Scientist: A tryptophan on one helix of our target, inorganic diphosphatase from Hymenobacter, marks a largely hydrophobic site shared between that helix and nearby loops.

The target sequence is: MPPYSKERRLLQVVVEIPAGTNHEQHYDPATHEFVPTQQAGVERVVEFLPFPGNYGFVPGTRSTTQANSTSVQPVQALVLAESAPAGTILEVVPIGVVLLDVDGALEQTILAVPARPAQRILPDVTDWATLQRRYPAVRQALGLWFQHRNPSAATRIAGWKDEKYAEQQIKAQLQ

The starting minibinder is: RKFFSEIDLFNEDLSEEEKAGALFIYIFLQLGRRKRAEYYLDWLKKNKKFSKKAISIVEELFK

Co-folded model of the target and the binder:
């Protein structure tokens, strides 16, 4: 699966965790299955608040922010849209990046909206400046959610970046 | 209505969970997604994330 759609050349995200759910799962490329995510042998369940958007990955990418990990992860994204089943491929517009410090390890998550206006839950938002101007409470809510989604980790928001940074990071991590 | 989180909600001395939950409920109500807002409120009540004070504040948003 390519990171950009062939015809429209739009970024694609494969949904792993539908909006409104709280059981973490990931795509296993070896088995082509969505499997529960484990932490210390225990299934990860978000007990804070359900996922505020569809969480998944950009296909054909390899994250460079997990240098000391024994597993390679694709670039991860949160898509602010109506709930979509796991395995759904969404065409999206990146609008930003949240930078996270998770127990001293740097991580990042792309923030995106659907490319199709009819699928958007935030009308007319297609870049970081518009999100901040029209819906500043969304960034605050997402920040709190990311900080508290995994109480077993000390998570700090290290920063927020715009859509240009998001595009640069995606392209730098293409396989 | 003005953005709740920056003026009134954070002045209520609510916990981080209460603030985040109230912010998401507020956002979903402002976007016309009442069922999603109700889902979040019910979820927080079931998991004892909201105090009676926080529930009272948030329920006023549904009126």
């Amino acid at each position: 699966m390519p990171p950009y759609s062939k015809e429209r050349r739009l970024l694609q995200v494969v949904v792993e965790i539908p909006a409104g759910t709280n059981h973490e799962q990931h795509y296993d490329p070896a088995t082509h299955e969505f499997v529960p995510t484990q932490q210390a042998g225990v299934e990860r369940v978000v007990e804070f608040l359900p996922f505020p958007g569809n969480y998944g990955f950009v296909p054909g990418t390899r994250s460079t922010t997990q240098a000391n990990s024994t597993s390679v992860q694709p670039v991860q994204a949160l898509v602010l849209a109506e709930s979509a089943p796991a395995g759904t491929i969404l065409e999206v517009v990146p609008i930003g990046v949240v930078l996270l410090d998770v127990d001293g390890a740097l991580e990042q998550t792309i923030l995106a909206v659907p490319a199709r206006p009819a699928q958007r839950i935030l009308p007319d938002v297609t870049d970081w400046a518009t999100l901040q101007r029209r819906y500043p409470a969304v960034r605050q809510a997402l920040g709190l959610w990311f900080q508290h989604r995994n109480p077993s980790a000390a998570t700090r928001i290290a920063g927020w970046k715009d859509e240009k940074y998001a595009e640069q990071q995606i392209k730098a991590q293409l396989q | 209505r003005k953005f709740f989180s920056e003026i009134d909600l954070f002045n209520e001395d609510l916990s981080e969970e209460e603030k985040a939950g109230a912010l998401f409920i507020y956002i979903f109500l402002q976007l016309g997604r009442r069922k999603r807002a109700e889902y979040y409120l019910d979820w927080l009540k079931k998991n004892k994330k909201f105090s009676k004070k926080a529930i009272s504040i948030v329920e006023e948003l549904f009126k």

How do they meet?

Colleague: The binder's second helix lies against the target's helix, with binder F24 reaching that tryptophan, W145. Its third helix covers the target loop from E47 to P50. All structures and binding changes here are computed, reflecting how a structure prediction model judges each variant's interface, and none is measured.

Scientist: The first step is Y40V, in the binder's third helix. What happens?

Colleague: Predicted affinity falls. The tyrosine rests against target L49 and P50 and hydrogen bonds to the P50 backbone. With valine, the binder cannot be placed reliably, probably because the short side chain offers neither the reach nor the hydroxyl. The starting design remains our baseline, the one each step builds on.

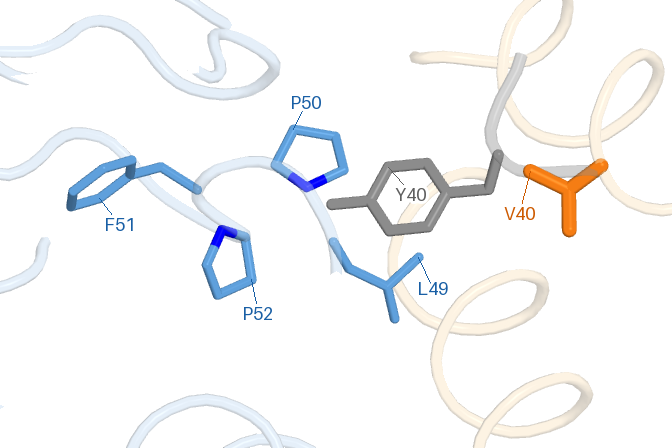
Y40V beside target L49, P50, F51 and P52, with the old side chain gray, the new one orange and target residues blue. Here and below, any dashes link polar atoms that lie close in one sampled model; a bond that most other predictions lack is treated as absent in the text.

Scientist: What about E16Q/E17I, in the second helix?

Colleague: The pair is predicted to be helpful and becomes the baseline. Binder position 16 touches target H148 either way, while I17 keeps the contact with target F48 and adds L49. Isoleucine plausibly suits those greasy neighbors better than glutamate, but this step cannot separate the two mutations.

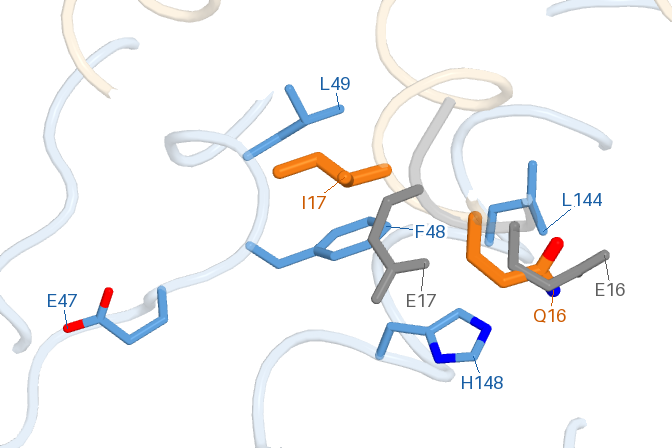
E16Q/E17I near target F48, L49 and H148.

Scientist: And W43H, in the third helix?

Colleague: It is predicted to be harmful, so W43 stays. The tryptophan spreads across target F48, L49 and P50, whereas the histidine variant has no dependable placement. A smaller, more polar ring likely covers this hydrophobic stretch poorly.

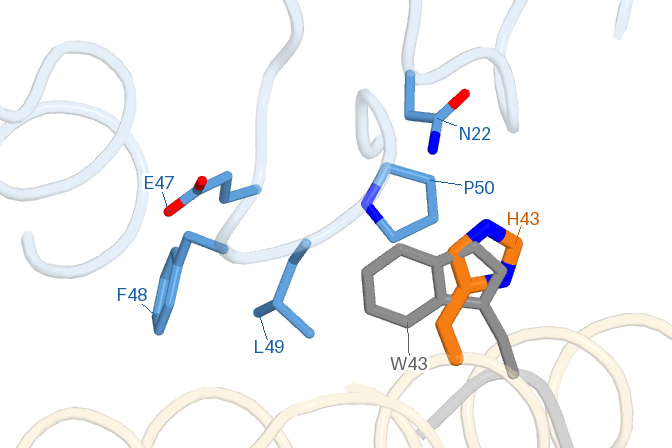
W43H with target N22 and E47 through P50.

Scientist: How does L23A, in the second helix, fare?

Colleague: Predicted affinity falls, and the leucine is kept. It lies against Q140 and A141 on the target helix. Trimming it to a methyl group leaves the docking uncertain, perhaps because a gap opens between the helices.

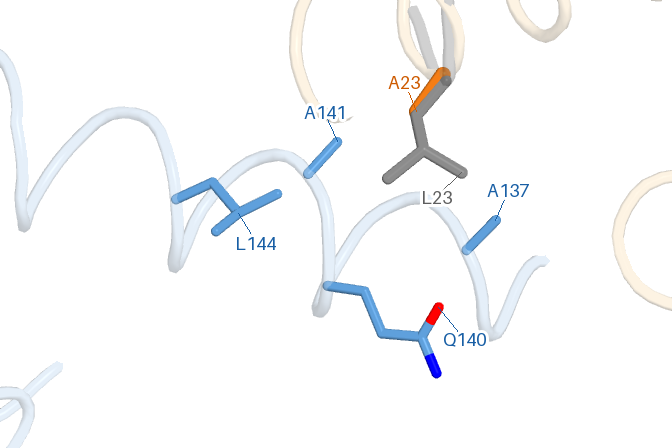
L23A opposite target A137, Q140, A141 and L144.

Scientist: Back at binder position 43, what does W43V do?

Colleague: This too is predicted to be harmful and is dropped. No convincing arrangement replaces the tryptophan's contacts with target F48, L49 and P50. Valine is hydrophobic and histidine aromatic, so neither property alone seems sufficient. The broad face of the indole probably matters.

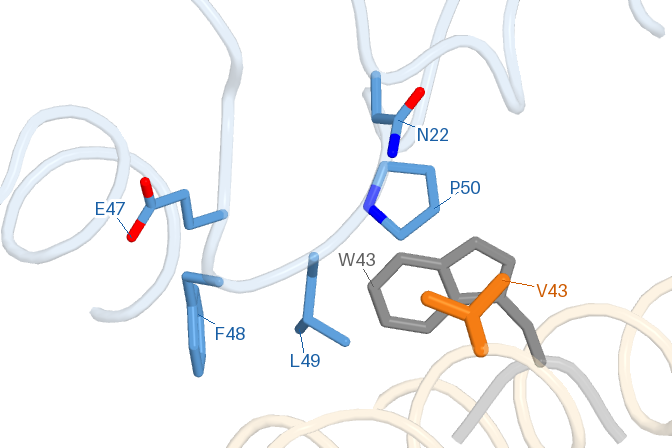
W43V with target N22 and E47 through P50.

Scientist: What comes of K49Y, in a binder loop?

Colleague: Predicted affinity falls, so the lysine stays. It only grazes target E47, while tyrosine leans on E47 and hydrogen bonds to its backbone. However, binder I17 loses contact with target L49. That loss may outweigh the gain, though the contacts don't settle it.

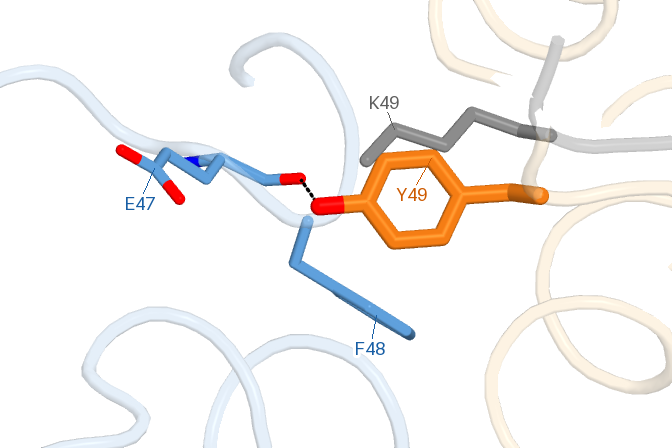
K49Y near target E47 and F48.

Scientist: And R36H, in the third helix?

Colleague: That mutation is predicted to be very harmful and is discarded. The arginine forms a salt bridge with target E82, and with histidine the binder's position is unresolved. Being shorter and mostly uncharged, histidine is presumably a poor partner for that carboxylate.

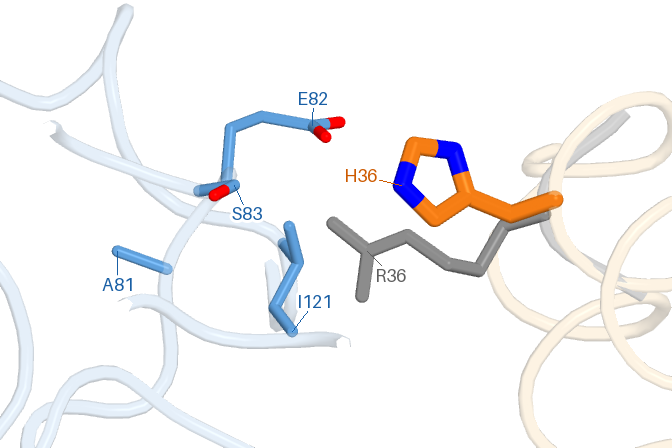
R36H, laid onto the earlier design's pose, with target A81, E82, S83 and I121.

Scientist: What does F24L do in the second helix?

Colleague: Predicted affinity falls, leaving the baseline unchanged. The phenylalanine nestles among target L49, P52, A141, L142 and W145, spanning loop and helix. The leucine variant yields no trustworthy complex, suggesting that this pocket needs the larger, flat ring.

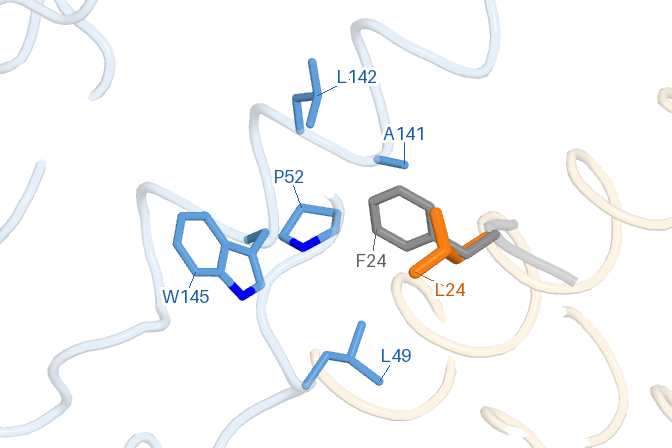
F24L among target L49, P52, A141, L142 and W145.

Scientist: How about Y39H, in the third helix?

Colleague: Predicted affinity rises, and H39 joins the baseline. Both side chains hydrogen bond to the backbone of target G20, but histidine also sits snugly against that glycine. Binder R36 gains a hydrogen bond to the backbone of target A81, so the smaller ring may let the helix settle closer.

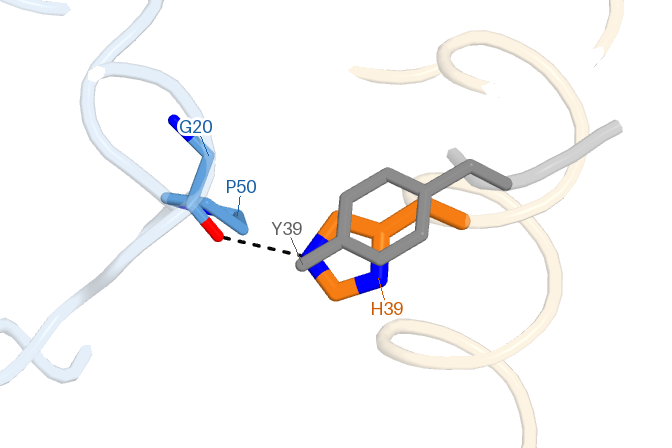
Y39H beside target G20 and P50.

Scientist: Q16E restores the original residue in the second helix. With what result?

Colleague: It is predicted to be helpful and is carried forward. Glutamine touches target H148, and glutamate touches L144 as well. Binder N47 gains a hydrogen bond to the target E47 backbone, although binder I17 loses target L49. A carboxylate may suit the neighboring histidine, and the reversal suggests that E17I drove the earlier paired gain.

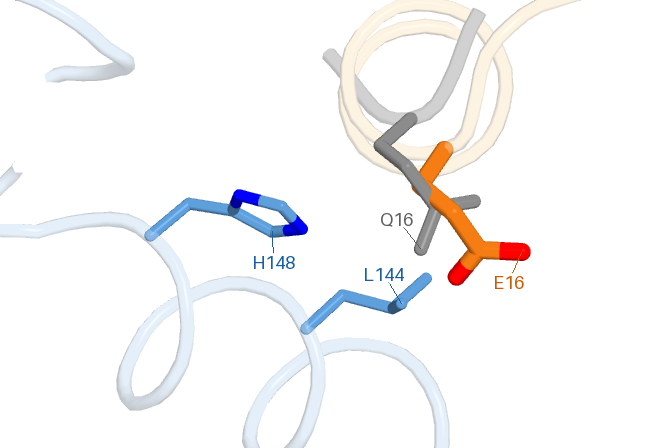
Q16E beside target L144 and H148.

Scientist: What happens with E6W, in the first helix?

Colleague: Predicted affinity rises, so W6 is adopted. The glutamate has no consistent contact with the target, whereas tryptophan lies across target P136, A137 and Q140. Its large ring appears to extend the interface along the start of the target helix.

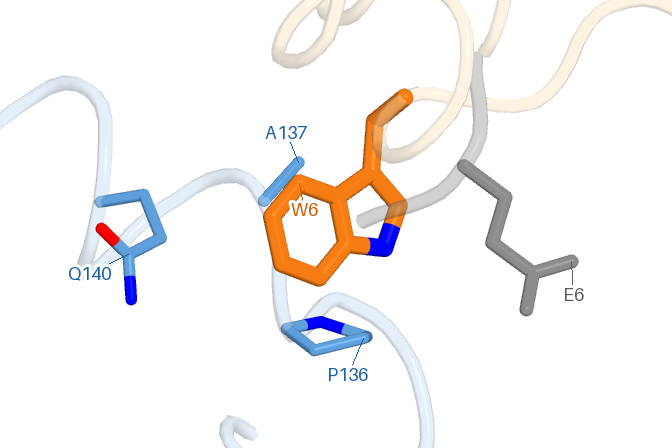
E6W, with the old binder laid onto the new pose, by target P136, A137 and Q140.

Scientist: And R33P, in the loop between the second and third helices?

Colleague: Predicted affinity falls sharply, and R33 stays. The arginine makes a salt bridge to target E82 and rests on I121. Proline touches E82 but keeps neither interaction. Losing the charge pair is a likely cause, and proline's rigidity could also distort the loop.

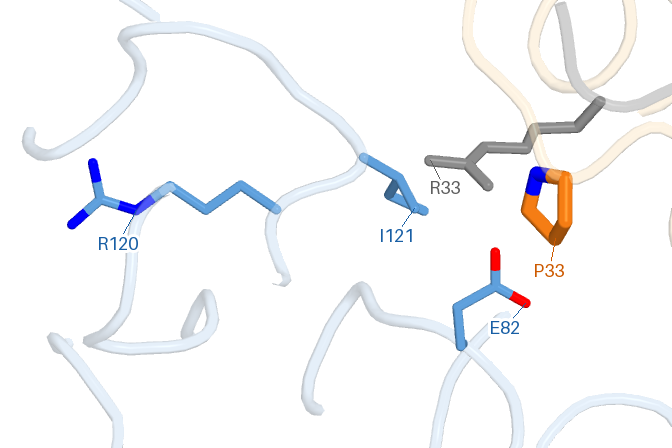
R33P near target E82, R120 and I121.

Scientist: What about L44M/K49L, in the third helix and the following loop?

Colleague: Together they are predicted to be harmful, and the pair is set aside. Binder M44 meets target L49 more fully than leucine does, and the new loop leucine reaches target F48, where lysine has no stable contact. Yet binder N47 loses its hydrogen bond to the target E47 backbone, which may cost more than the packing adds.

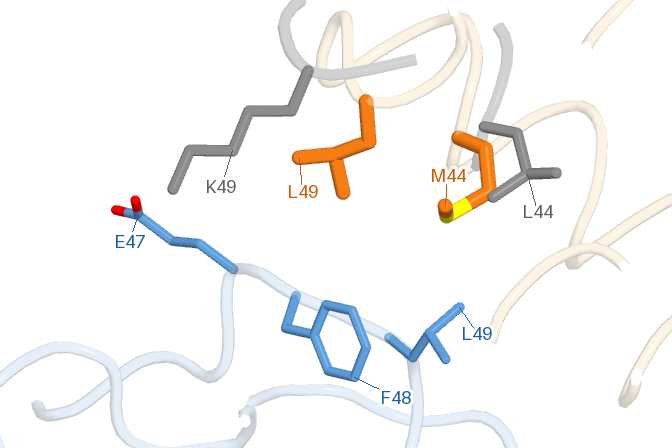
Binder mutations L44M/K49L with target E47, F48 and L49.

Scientist: And L44M alone?

Colleague: It is predicted to be helpful and enters the baseline, which implicates K49L in the pair's decline. Like leucine, methionine here only brushes target L49, so the benefit looks indirect. Binder F50 gains contacts with target F48 and L49, and binder L31 with target I121, while binder F24 loses target L49.

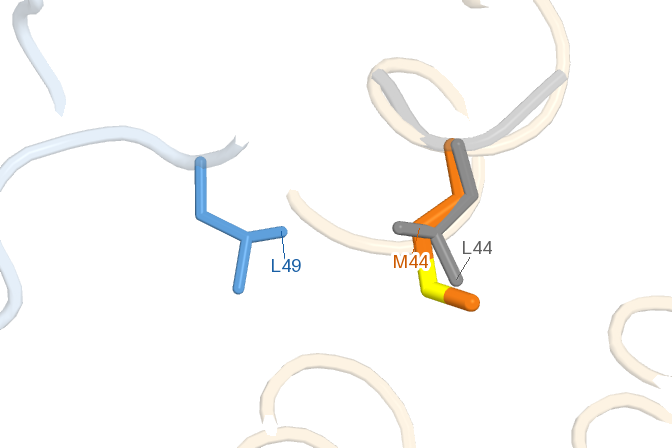
L44M beside target L49.

Scientist: How does F10L, in the first helix, turn out?

Colleague: It is predicted to be harmless but no improvement, so the baseline keeps F10. Phenylalanine skims target Q140 and L144, and leucine skims just Q140, while binder R33 adds packing against target E82. The position seems peripheral enough to accept either residue.

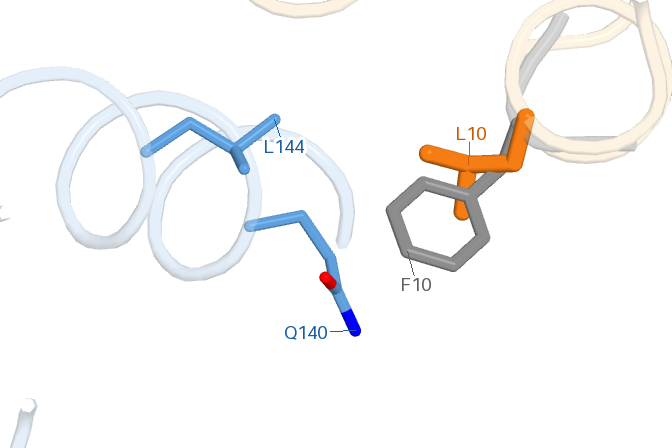
F10L near target Q140 and L144.

Scientist: What about L14F/K63Q, in a binder loop and at its C terminus?

Colleague: Predicted affinity falls, and neither mutation is kept. Neither position engages the target consistently before or after, so the contacts don't explain the result or show which mutation is responsible.

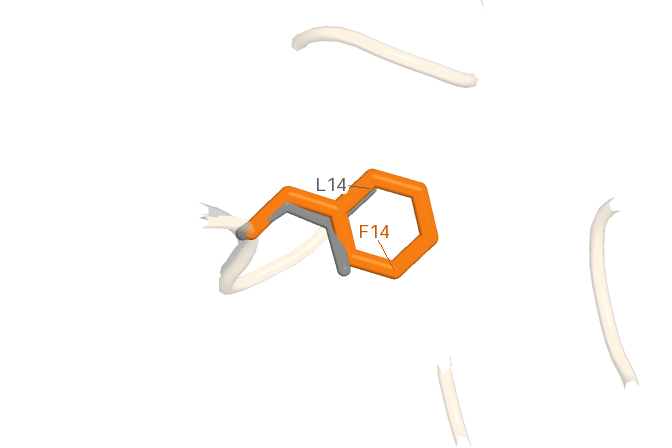
L14F, with no target residue close enough to be drawn.

Scientist: Which design comes out best overall?

Colleague: The one carrying E6W/E17I/Y39H/L44M. Its predicted affinity is far above that of the starting design, and its interface is modelled with confidence.

Its sequence is: RKFFSWIDLFNEDLSEIEKAGALFIYIFLQLGRRKRAEHYLDWMKKNKKFSKKAISIVEELFK

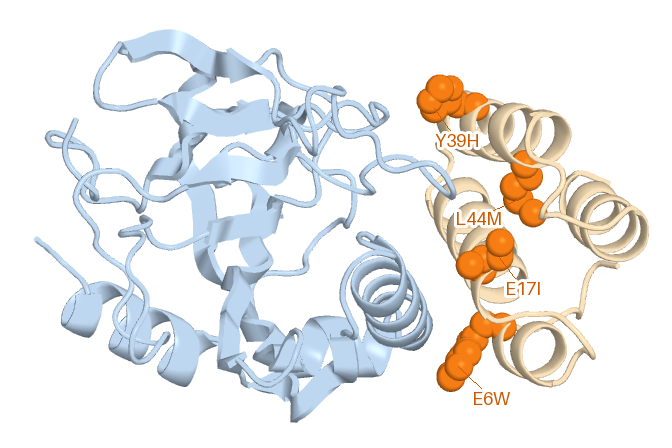
The final complex, with the target pale blue, the binder pale orange and side chains that differ from the start as orange spheres.

Scientist: So what does this target want from a binder?

Colleague: The predictions favor large aromatics at the center: binder F24 in the pocket beside target W145, and binder Y40 and W43 over the loop around target P50, where both also hydrogen bond to backbone. Hydrophobic residues flank them, with binder I17 on target F48, L23 on target Q140 and A141, and W6 by target P136. Methionine at binder position 44 seems to help indirectly.

Around that core, they favor binder arginines 33 and 36 near target E82, although in the final model only R33 forms the salt bridge and R36 bonds to the backbone of target P52 and A81. Binder H39 suits target G20, and binder E16 suits target H148.

They argue against shrinking the central aromatics or L23, replacing either arginine, or putting tyrosine or leucine at binder position 49, where new contacts come with losses elsewhere.